# Nanobody variants against a HicA family toxin

The starting design was a 118-residue nanobody modelled against a type II toxin-antitoxin system HicA family toxin. All structures and binding changes here came from computation, and none was measured.

Target sequence: MRTRPATPAEVDSWLTVLQQRGHLHHAQSGPDNTWTVQRERHSRPWTLHHPVLAMDWIEELVREIQQENPETRR

Starting design: EVQLVESGGGVVQPGGSLRLSCAASGFTLSSYATYWYRQAAGIERELIATIFSNGYLYYVDSVKGRFTISRDNSENTMYLQMNSLRAEDTGLYYCARRESKDSGEIYWGQGTLVTVSS

Here is the predicted structure of the unmutated complex.
């Protein structure tokens, strides 16, 4: 079985890229390894409370983006 | 209806082993990341191990090399093999899954108690 790192730095990097590319409206890191995310401008923001949960959510979002636009799967 | 049911907890001596099970129903286990958490008295629940849908694993440092997470897709069951148990591993062990992609809510099992005591 292969292991996967799930560090705050990795989460920050993914959220920065996703926000810059317009795939989420807002993401902000908080204290104690938390991230508040808002998918769209009208969406209610909510908080991820662990780097593992954040990476799980990011991977789910990336899969959704790839299915909608295959050219973005780089 | 999503359900997670833990079993396999018990009383063991330090250095002993236990295998916990998490039987899932209402969803296919391999389609979601699923987690093991533990909670000692007076402490918040702590995520300790994860198996992602693609099979990748995560462990916190305090259990690396001692605990092994796995799943059996034909039985829709996740496992936690716990070896070299220590007194500080005592606690209530939960399996868990995120409820949806649009919230931070978690589906929790009922928990199974692990006591490491001489």
């Amino acid at each position: 079985m292969r292991t996967r790192p799930a560090t705050p730095a990795e989460v920050d990097s993914w959220l920065t890229v996703l926000q810059q590319r317009g795939h989420l409206h807002h993401a902000q890191s908080g204290p104690d390894n938390t991230w508040t995310v808002q998918r769209e401008r009208h969406s209610r923001p909510w908080t991820l409370h662990h780097p593992v949960l954040a990476m799980d959510w990011i991977e789910e979002l990336v899969r959704e983006i790839q299915q909608e636009n295959p050219e973005t799967r780089r | 209806e999503v359900q997670l049911v833990e079993s396999g907890g018990g009383v063991v001596q330090p250095g002993g082993s236990l295998r916990l099970s998490c039987a899932a129903s209402g969803f296919t286990l391999s389609s979601y990341a699923t987690y093991w958490y533990r909670q000692a008295a007076g402490i918040e629940r702590e995520l300790i191990a994860t198996i992602f849908s693609n099979g990748y694993l995560y462990y916190v440092d305090s259990v690396k090399g001692r605990f092994t997470i796995s799943r059996d897709n034909s039985e829709n069951t996740m496992y936690l093999q716990m070896n070299s148990l220590r007194a500080e591993d005592t606690g209530l062990y939960y399996c868990a899954r995120r409820e949806s992609k649009d919230s931070g809510e978690i589906y929790w099992g009922q928990g199974t108690l692990v006591t490491v005591s001489s």

Numbering runs sequentially along each chain, without an antibody scheme. The binder's CDR2 lay along the target's N-terminal strand, where binder L57 made backbone hydrogen bonds with target R2 and R4. Binder F52, Y56 and Y58 packed around this pairing.

The other side of the site was a target helix. Binder L47 and T50 rested on its V52, while binder A33, Y35 and I106 between them covered its L53 and D56. From CDR3, binder R98 formed salt bridges with target D56 and E60.

## The strand edge and the CDR3 rim

The double mutation Y56->R with G104->A was likely a setback for binding relative to the start. Binder Y56, in CDR2, had lain against target R2 and R4 and hydrogen-bonded to R2, while binder G104, in CDR3, had only grazed target W46 and T47. The mutant could not be placed reliably. An arginine beside two target arginines could have been repelled, although the pair did not separate the two mutations. The start remained the running best.

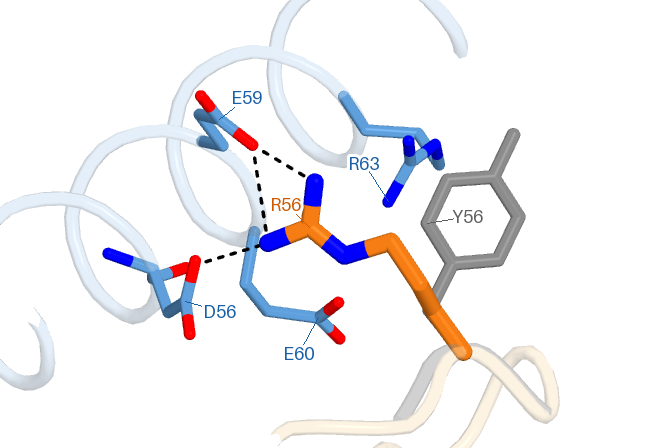
Binder Y56->R with target D56, E59, E60 and R63, the old binder overlaid on the new pose, with the old side chain gray, the new one orange and target residues blue. Throughout, dashed lines are the polar contacts of just the one model drawn; some don't hold up in repeat predictions, and the text doesn't count them.

Taken as a pair, L57->I and Y58->H gave a mutant predicted to bind far less tightly than the running best. Binder L57 had touched target M1 besides pairing with the strand, and binder Y58 had covered target A6, H50 and V52. No dependable pose emerged. Isoleucine branches close to the backbone, and histidine is smaller and more polar than tyrosine, so either might have spoiled the fit.

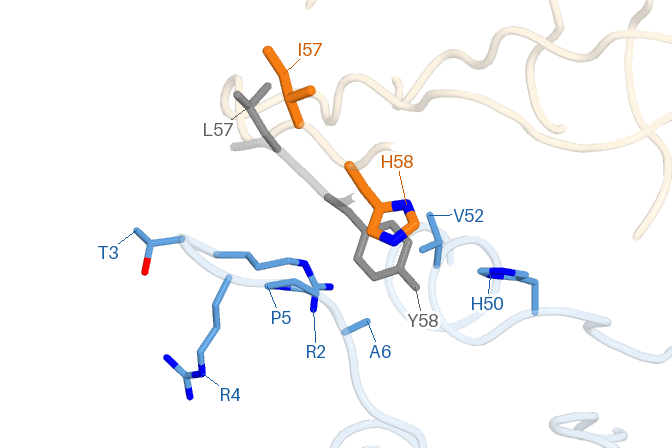
Binder L57->I and Y58->H with target R2 through A6, H50 and V52.

The takeaway for N54->S with D102->N was that predicted binding deteriorated. Both binder positions had been peripheral, with N54 in CDR2 brushing target R4 and D102 in CDR3 brushing target W46. The mutant's placement was uncertain, and such faint contacts did not explain the loss. The pair was not kept.

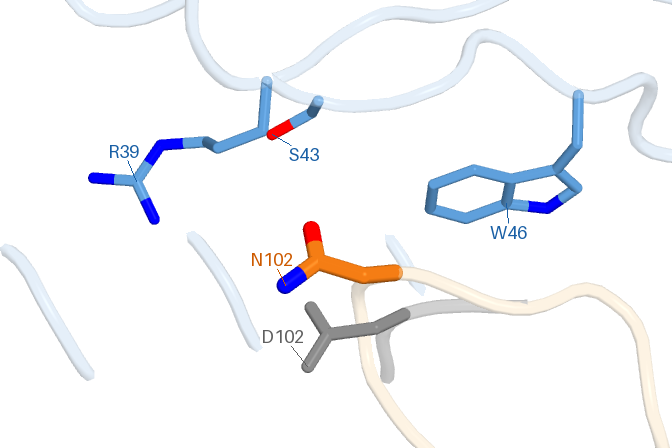
Binder D102->N with target R39, S43 and W46.

## The helix face and CDR2

With A33->Y and Y35->L present, the binder's hold on the target was expected to loosen sharply. In CDR1, binder A33 had sat against target D56, and binder Y35 had hydrogen-bonded to that aspartate while leaning on target L53. The mutant found no convincing orientation. Leucine has no hydroxyl to offer the aspartate, and a tyrosine in place of the small alanine may have crowded the helix.

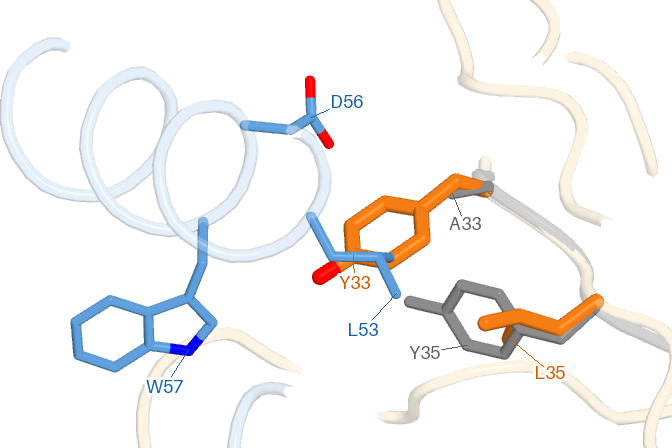
Binder A33->Y and Y35->L with target L53, D56 and W57, the old binder overlaid on the new pose.

Next, N54->S was examined alone, and modelled binding was enhanced by it. Where the binder's asparagine had only skimmed target R4, the serine hydrogen-bonded to target E59 on the helix. A short hydroxyl side chain apparently suited the distance to that carboxylate. The result also pointed to D102->N as the likely liability in the earlier pair. This mutant became the running best, and S54 was carried forward.

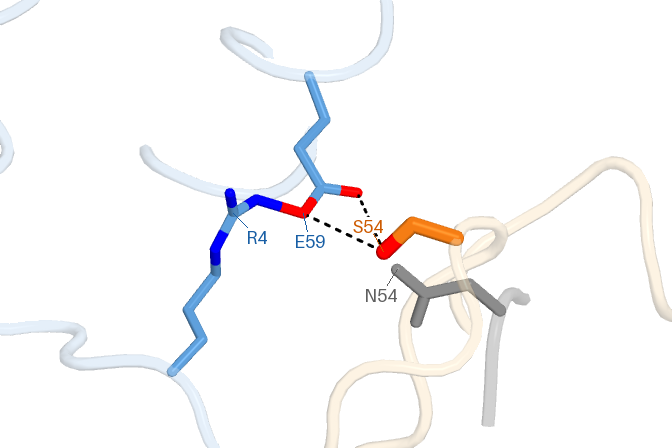
Binder N54->S with target R4 and E59.

S54->G together with D102->S was likely a major setback. Binder S54 had supplied the hydrogen bond to target E59, and binder D102 had still made only glancing contact with target W46. No trustworthy complex was obtained. Glycine removed the hydroxyl and probably made CDR2 more flexible. Position 102 also lost its negative charge again, so the damage could have come from either loop.

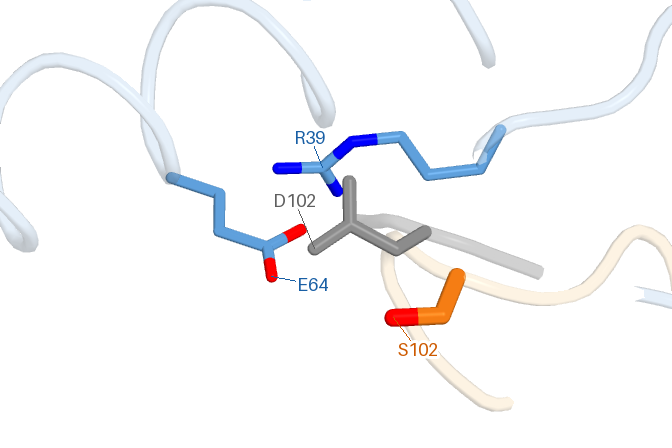
Binder D102->S with target R39 and E64, the old binder overlaid on the new pose.

Taken together, F52->Y and L57->F were predicted to leave the binder gripping much less tightly than the running best. Binder F52 had spanned strand and helix, touching target R4, V52, M55 and D56, whereas the tyrosine kept only V52 and D56. Binder F57 preserved the backbone pairing and added contact with target M1. Farther off, binder R98 stopped packing against target D56, and binder I106 lost target L53. The extra hydroxyl or the larger residue at 57 may have shifted the binder on the helix.

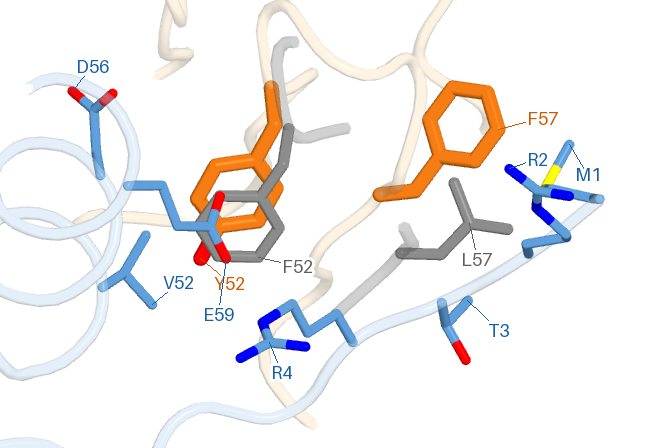
Binder F52->Y and L57->F with target M1 through R4, V52, D56 and E59.

## Charged patches on the helix and strand

For Y56->R with K101->P, the takeaway was a steep deterioration in computed binding. Binder Y56 had stretched along target R2, T3 and R4, and binder K101 had made a backbone hydrogen bond to target W57. The mutant had no well-defined position on the target. Proline lacks a backbone NH and restricts loop shape, which could have disturbed CDR3, while arginine again brought positive charge to a position facing the basic strand.

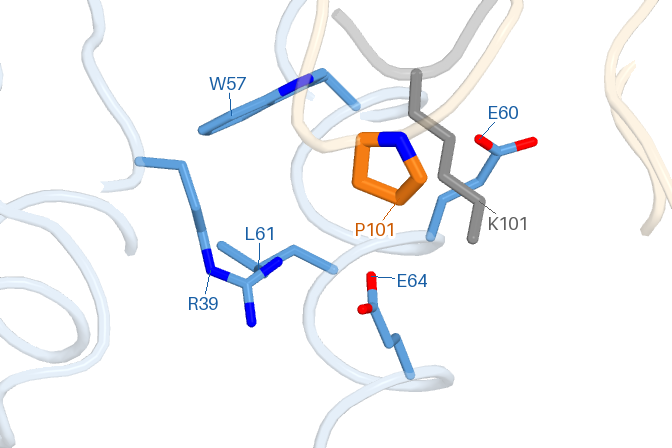
Binder K101->P with target R39, W57, E60, L61 and E64.

Provided S53->R and G104->A were both present, the binder's hold was predicted to tighten. Binder S53 had hydrogen-bonded to target R63. The arginine instead formed a salt bridge with target E60 and lay against R63, despite their like charges. In CDR3, binder A104 settled onto target W46, which the glycine had hardly reached.

Binder R98 meanwhile gave up its salt bridge to target E60 and its packing against target D56. The new ion pair and the added methyl group plausibly outweighed these costs, but neither mutation was tested alone. Both joined S54 in the running best.

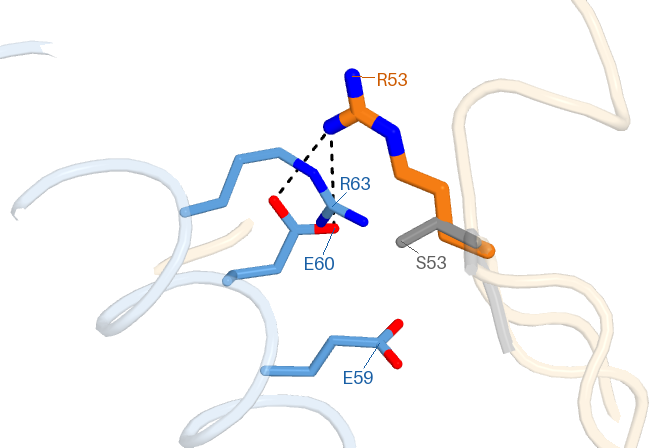
Binder S53->R with target E59, E60 and R63.

When Y56->E and R98->D were examined, predicted binding was greatly diminished. Binder Y56 had rested on target R2 and R4. Binder R98 had lain across target L53 and W57 and formed a salt bridge with target D56. The new contacts could not be assigned with confidence. Aspartate at 98 would have faced an acidic helix, making repulsion a reasonable suspect, and any attraction between the new glutamate and the strand's arginines did not rescue the mutant.

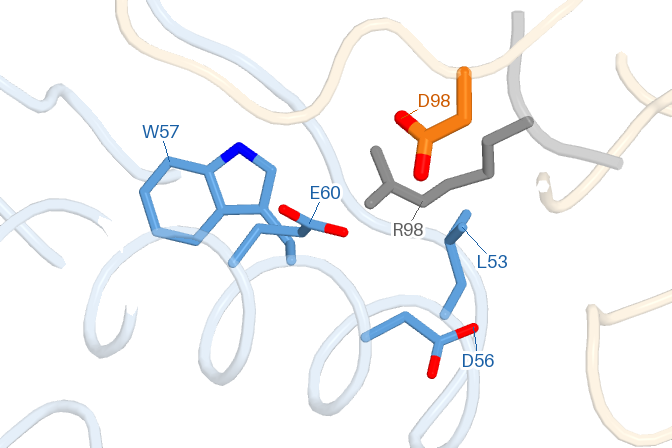
Binder R98->D with target L53, D56, W57 and E60.

Y56->W combined with L57->Q was likely a large step backward. The binder's tryptophan retained target R2 and R4 and also reached T3. The glutamine kept the backbone hydrogen bonds but lost the leucine's contact with target M1, and binder I106 came away from target L53. Intact strand pairing and a broader ring were therefore not enough. Lost nonpolar packing may have contributed, though the contacts changed little for so large a drop.

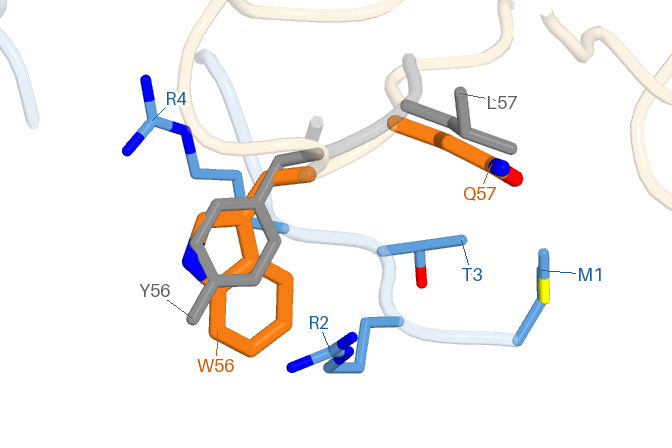
Binder Y56->W and L57->Q with target M1, R2, T3 and R4.

Taken as a whole, the mutant carrying Y56->T and S103->V was expected to bind far more weakly than the running best. Binder Y56 had covered target R2 and R4, while binder S103 in CDR3 had scarcely met target W46. Modelling gave no reliable arrangement. Threonine was probably too short to replace a ring lying across two long arginine side chains, although valine could also have altered CDR3.

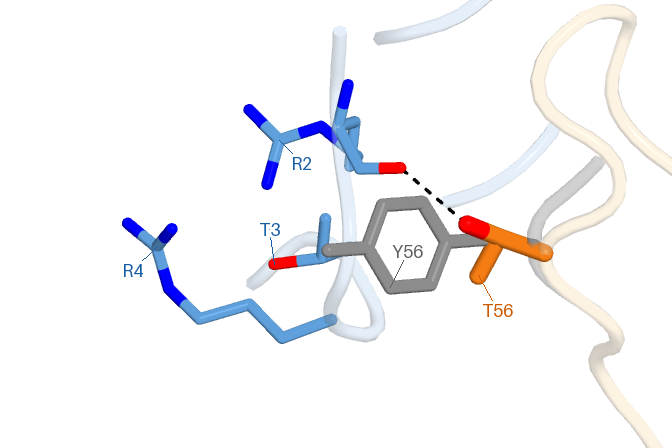
Binder Y56->T with target R2, T3 and R4, the old binder overlaid on the new pose.

## CDR3 and the CDR2 tyrosines

The takeaway for L29->I with I106->L was that modelled binding improved. Binder position 29, in CDR1, had no consistent contact with the target as either residue. Binder I106 had packed against target L53, and the leucine touched it only lightly. The contacts did not explain the gain, and a subtle change in how the loops were supported remained a guess. Both mutations were carried into the new running best.

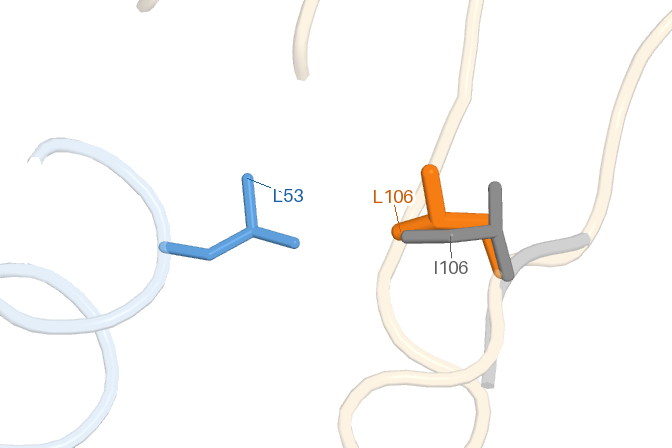
Binder I106->L with target L53.

With R98->G as the only change, the binder's hold was predicted to loosen drastically. In the running best, binder R98 had packed against target D56 and W57 and formed a salt bridge with D56. The glycine mutant could not be positioned with any certainty. This single mutation isolated the importance of the arginine, which probably provided both a complementary charge and a long side chain to lay against the tryptophan.

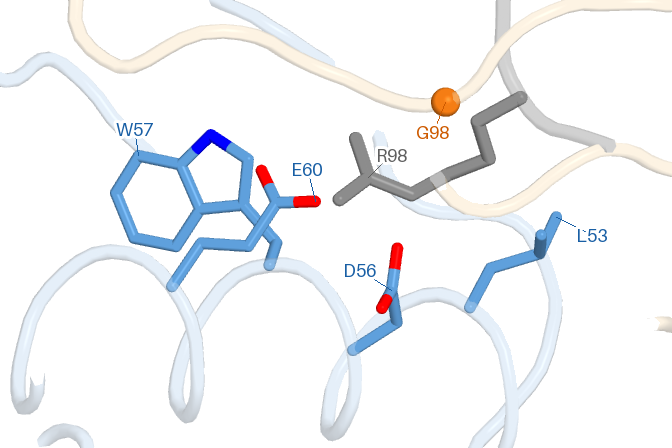
Binder R98->G with target L53, D56, W57 and E60.

Y58->K and Y59->S were examined together, and computed binding was severely diminished. Binder Y58 had covered target A6 and V52, and binder Y59 had leaned on target T3. No credible pose remained. Exchanging both rings for a charged chain and a small polar group presumably removed useful packing surface. This agreed with the earlier histidine mutant at 58, though neither case isolated that position.

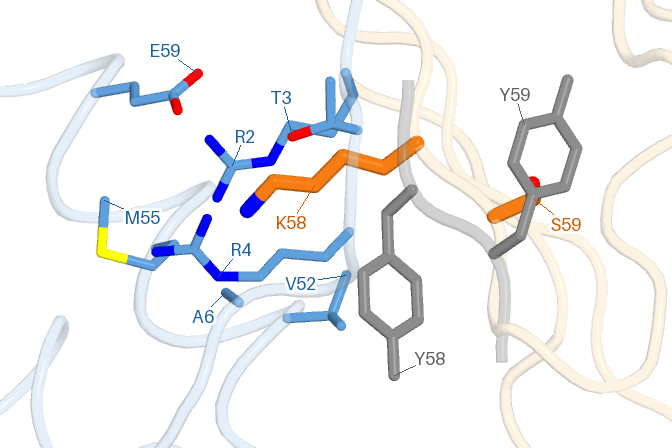
Binder Y58->K and Y59->S with target R2, T3, R4, A6, V52, M55 and E59.

A104->L was likely a setback. Binder A104 had touched target W46 and L48, and the leucine kept both while extending to target H49. Elsewhere, however, binder L47 lost target H50, and target W57 lost both its packing with binder R98 and its hydrogen bond from binder D102. The larger side chain seemed to gain local contact at the price of displacing its neighbours. Alanine was retained.

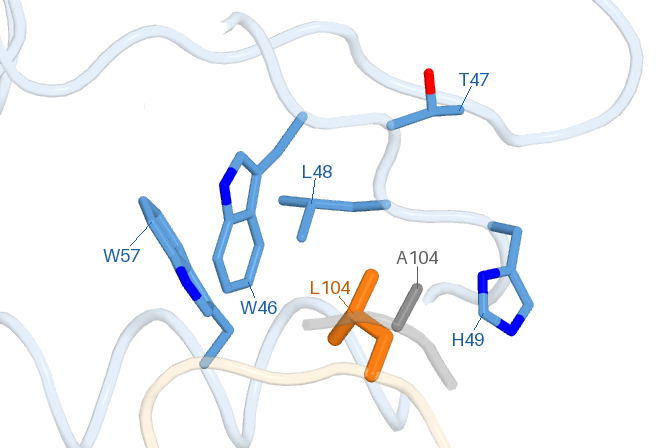
Binder A104->L with target W46, T47, L48, H49 and W57.

Considered as a pair, Y56->Q and R98->E gave a mutant predicted to bind much less tightly than the running best. Binder Y56 had hydrogen-bonded to target R2 and lain over R2 and R4, while binder R98 had engaged target D56 and W57. The resulting pose was too uncertain to interpret. As with aspartate and glycine at 98, losing the arginine could have been sufficient, so the glutamine's share was unknown.

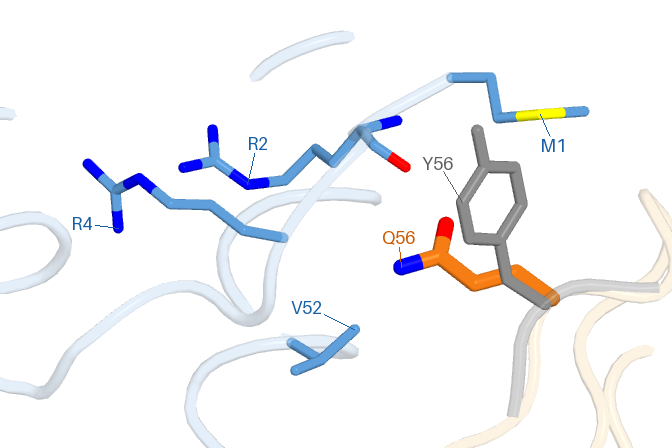
Binder Y56->Q with target M1, R2, R4 and V52, the old binder overlaid on the new pose.

## The whole interface

The best design of the series carried L29->I, S53->R, N54->S, G104->A and I106->L. It was predicted to bind far better than the start, and its interface was modelled with confidence.

Final design: EVQLVESGGGVVQPGGSLRLSCAASGFTISSYATYWYRQAAGIERELIATIFRSGYLYYVDSVKGRFTISRDNSENTMYLQMNSLRAEDTGLYYCARRESKDSAELYWGQGTLVTVSS

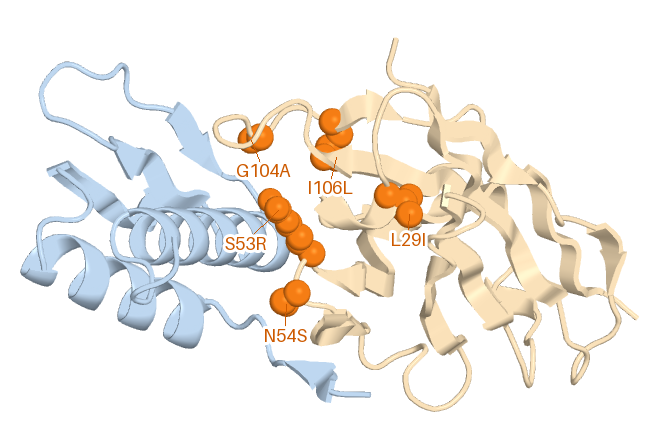
The whole final complex, with the target pale blue, the binder pale orange and the side chains that differ from the start as orange spheres.

Along the target's acidic helix, the predictions favored positive charge and hydrogen-bond donors. The clearest evidence was for binder R98 against target D56 and W57, and for binder S54 against target E59. Binder R53, paired with target E60, was favored in combination with A104. The best design also kept a small A33, a hydrogen-bonding Y35 and a nonpolar F52 against this helix, each tested only in a double mutant.

Along the target's basic strand, the predictions favored backbone pairing through binder L57, flanked by tyrosines at 56, 58 and 59. Every mutant that replaced binder Y56 fared worse, although each carried a second mutation. At the rim formed by target W46 and L48, the preferred binder residue at 104 was alanine, with aspartate retained at 102 near target W46 and W57.

The changes to avoid in the binder, by these predictions, were removing or reversing the charge at 98, stripping the rings from CDR2, neutralizing 102 and enlarging 104 to leucine. Added bulk was disfavored where it came with lost contacts on the target's helix.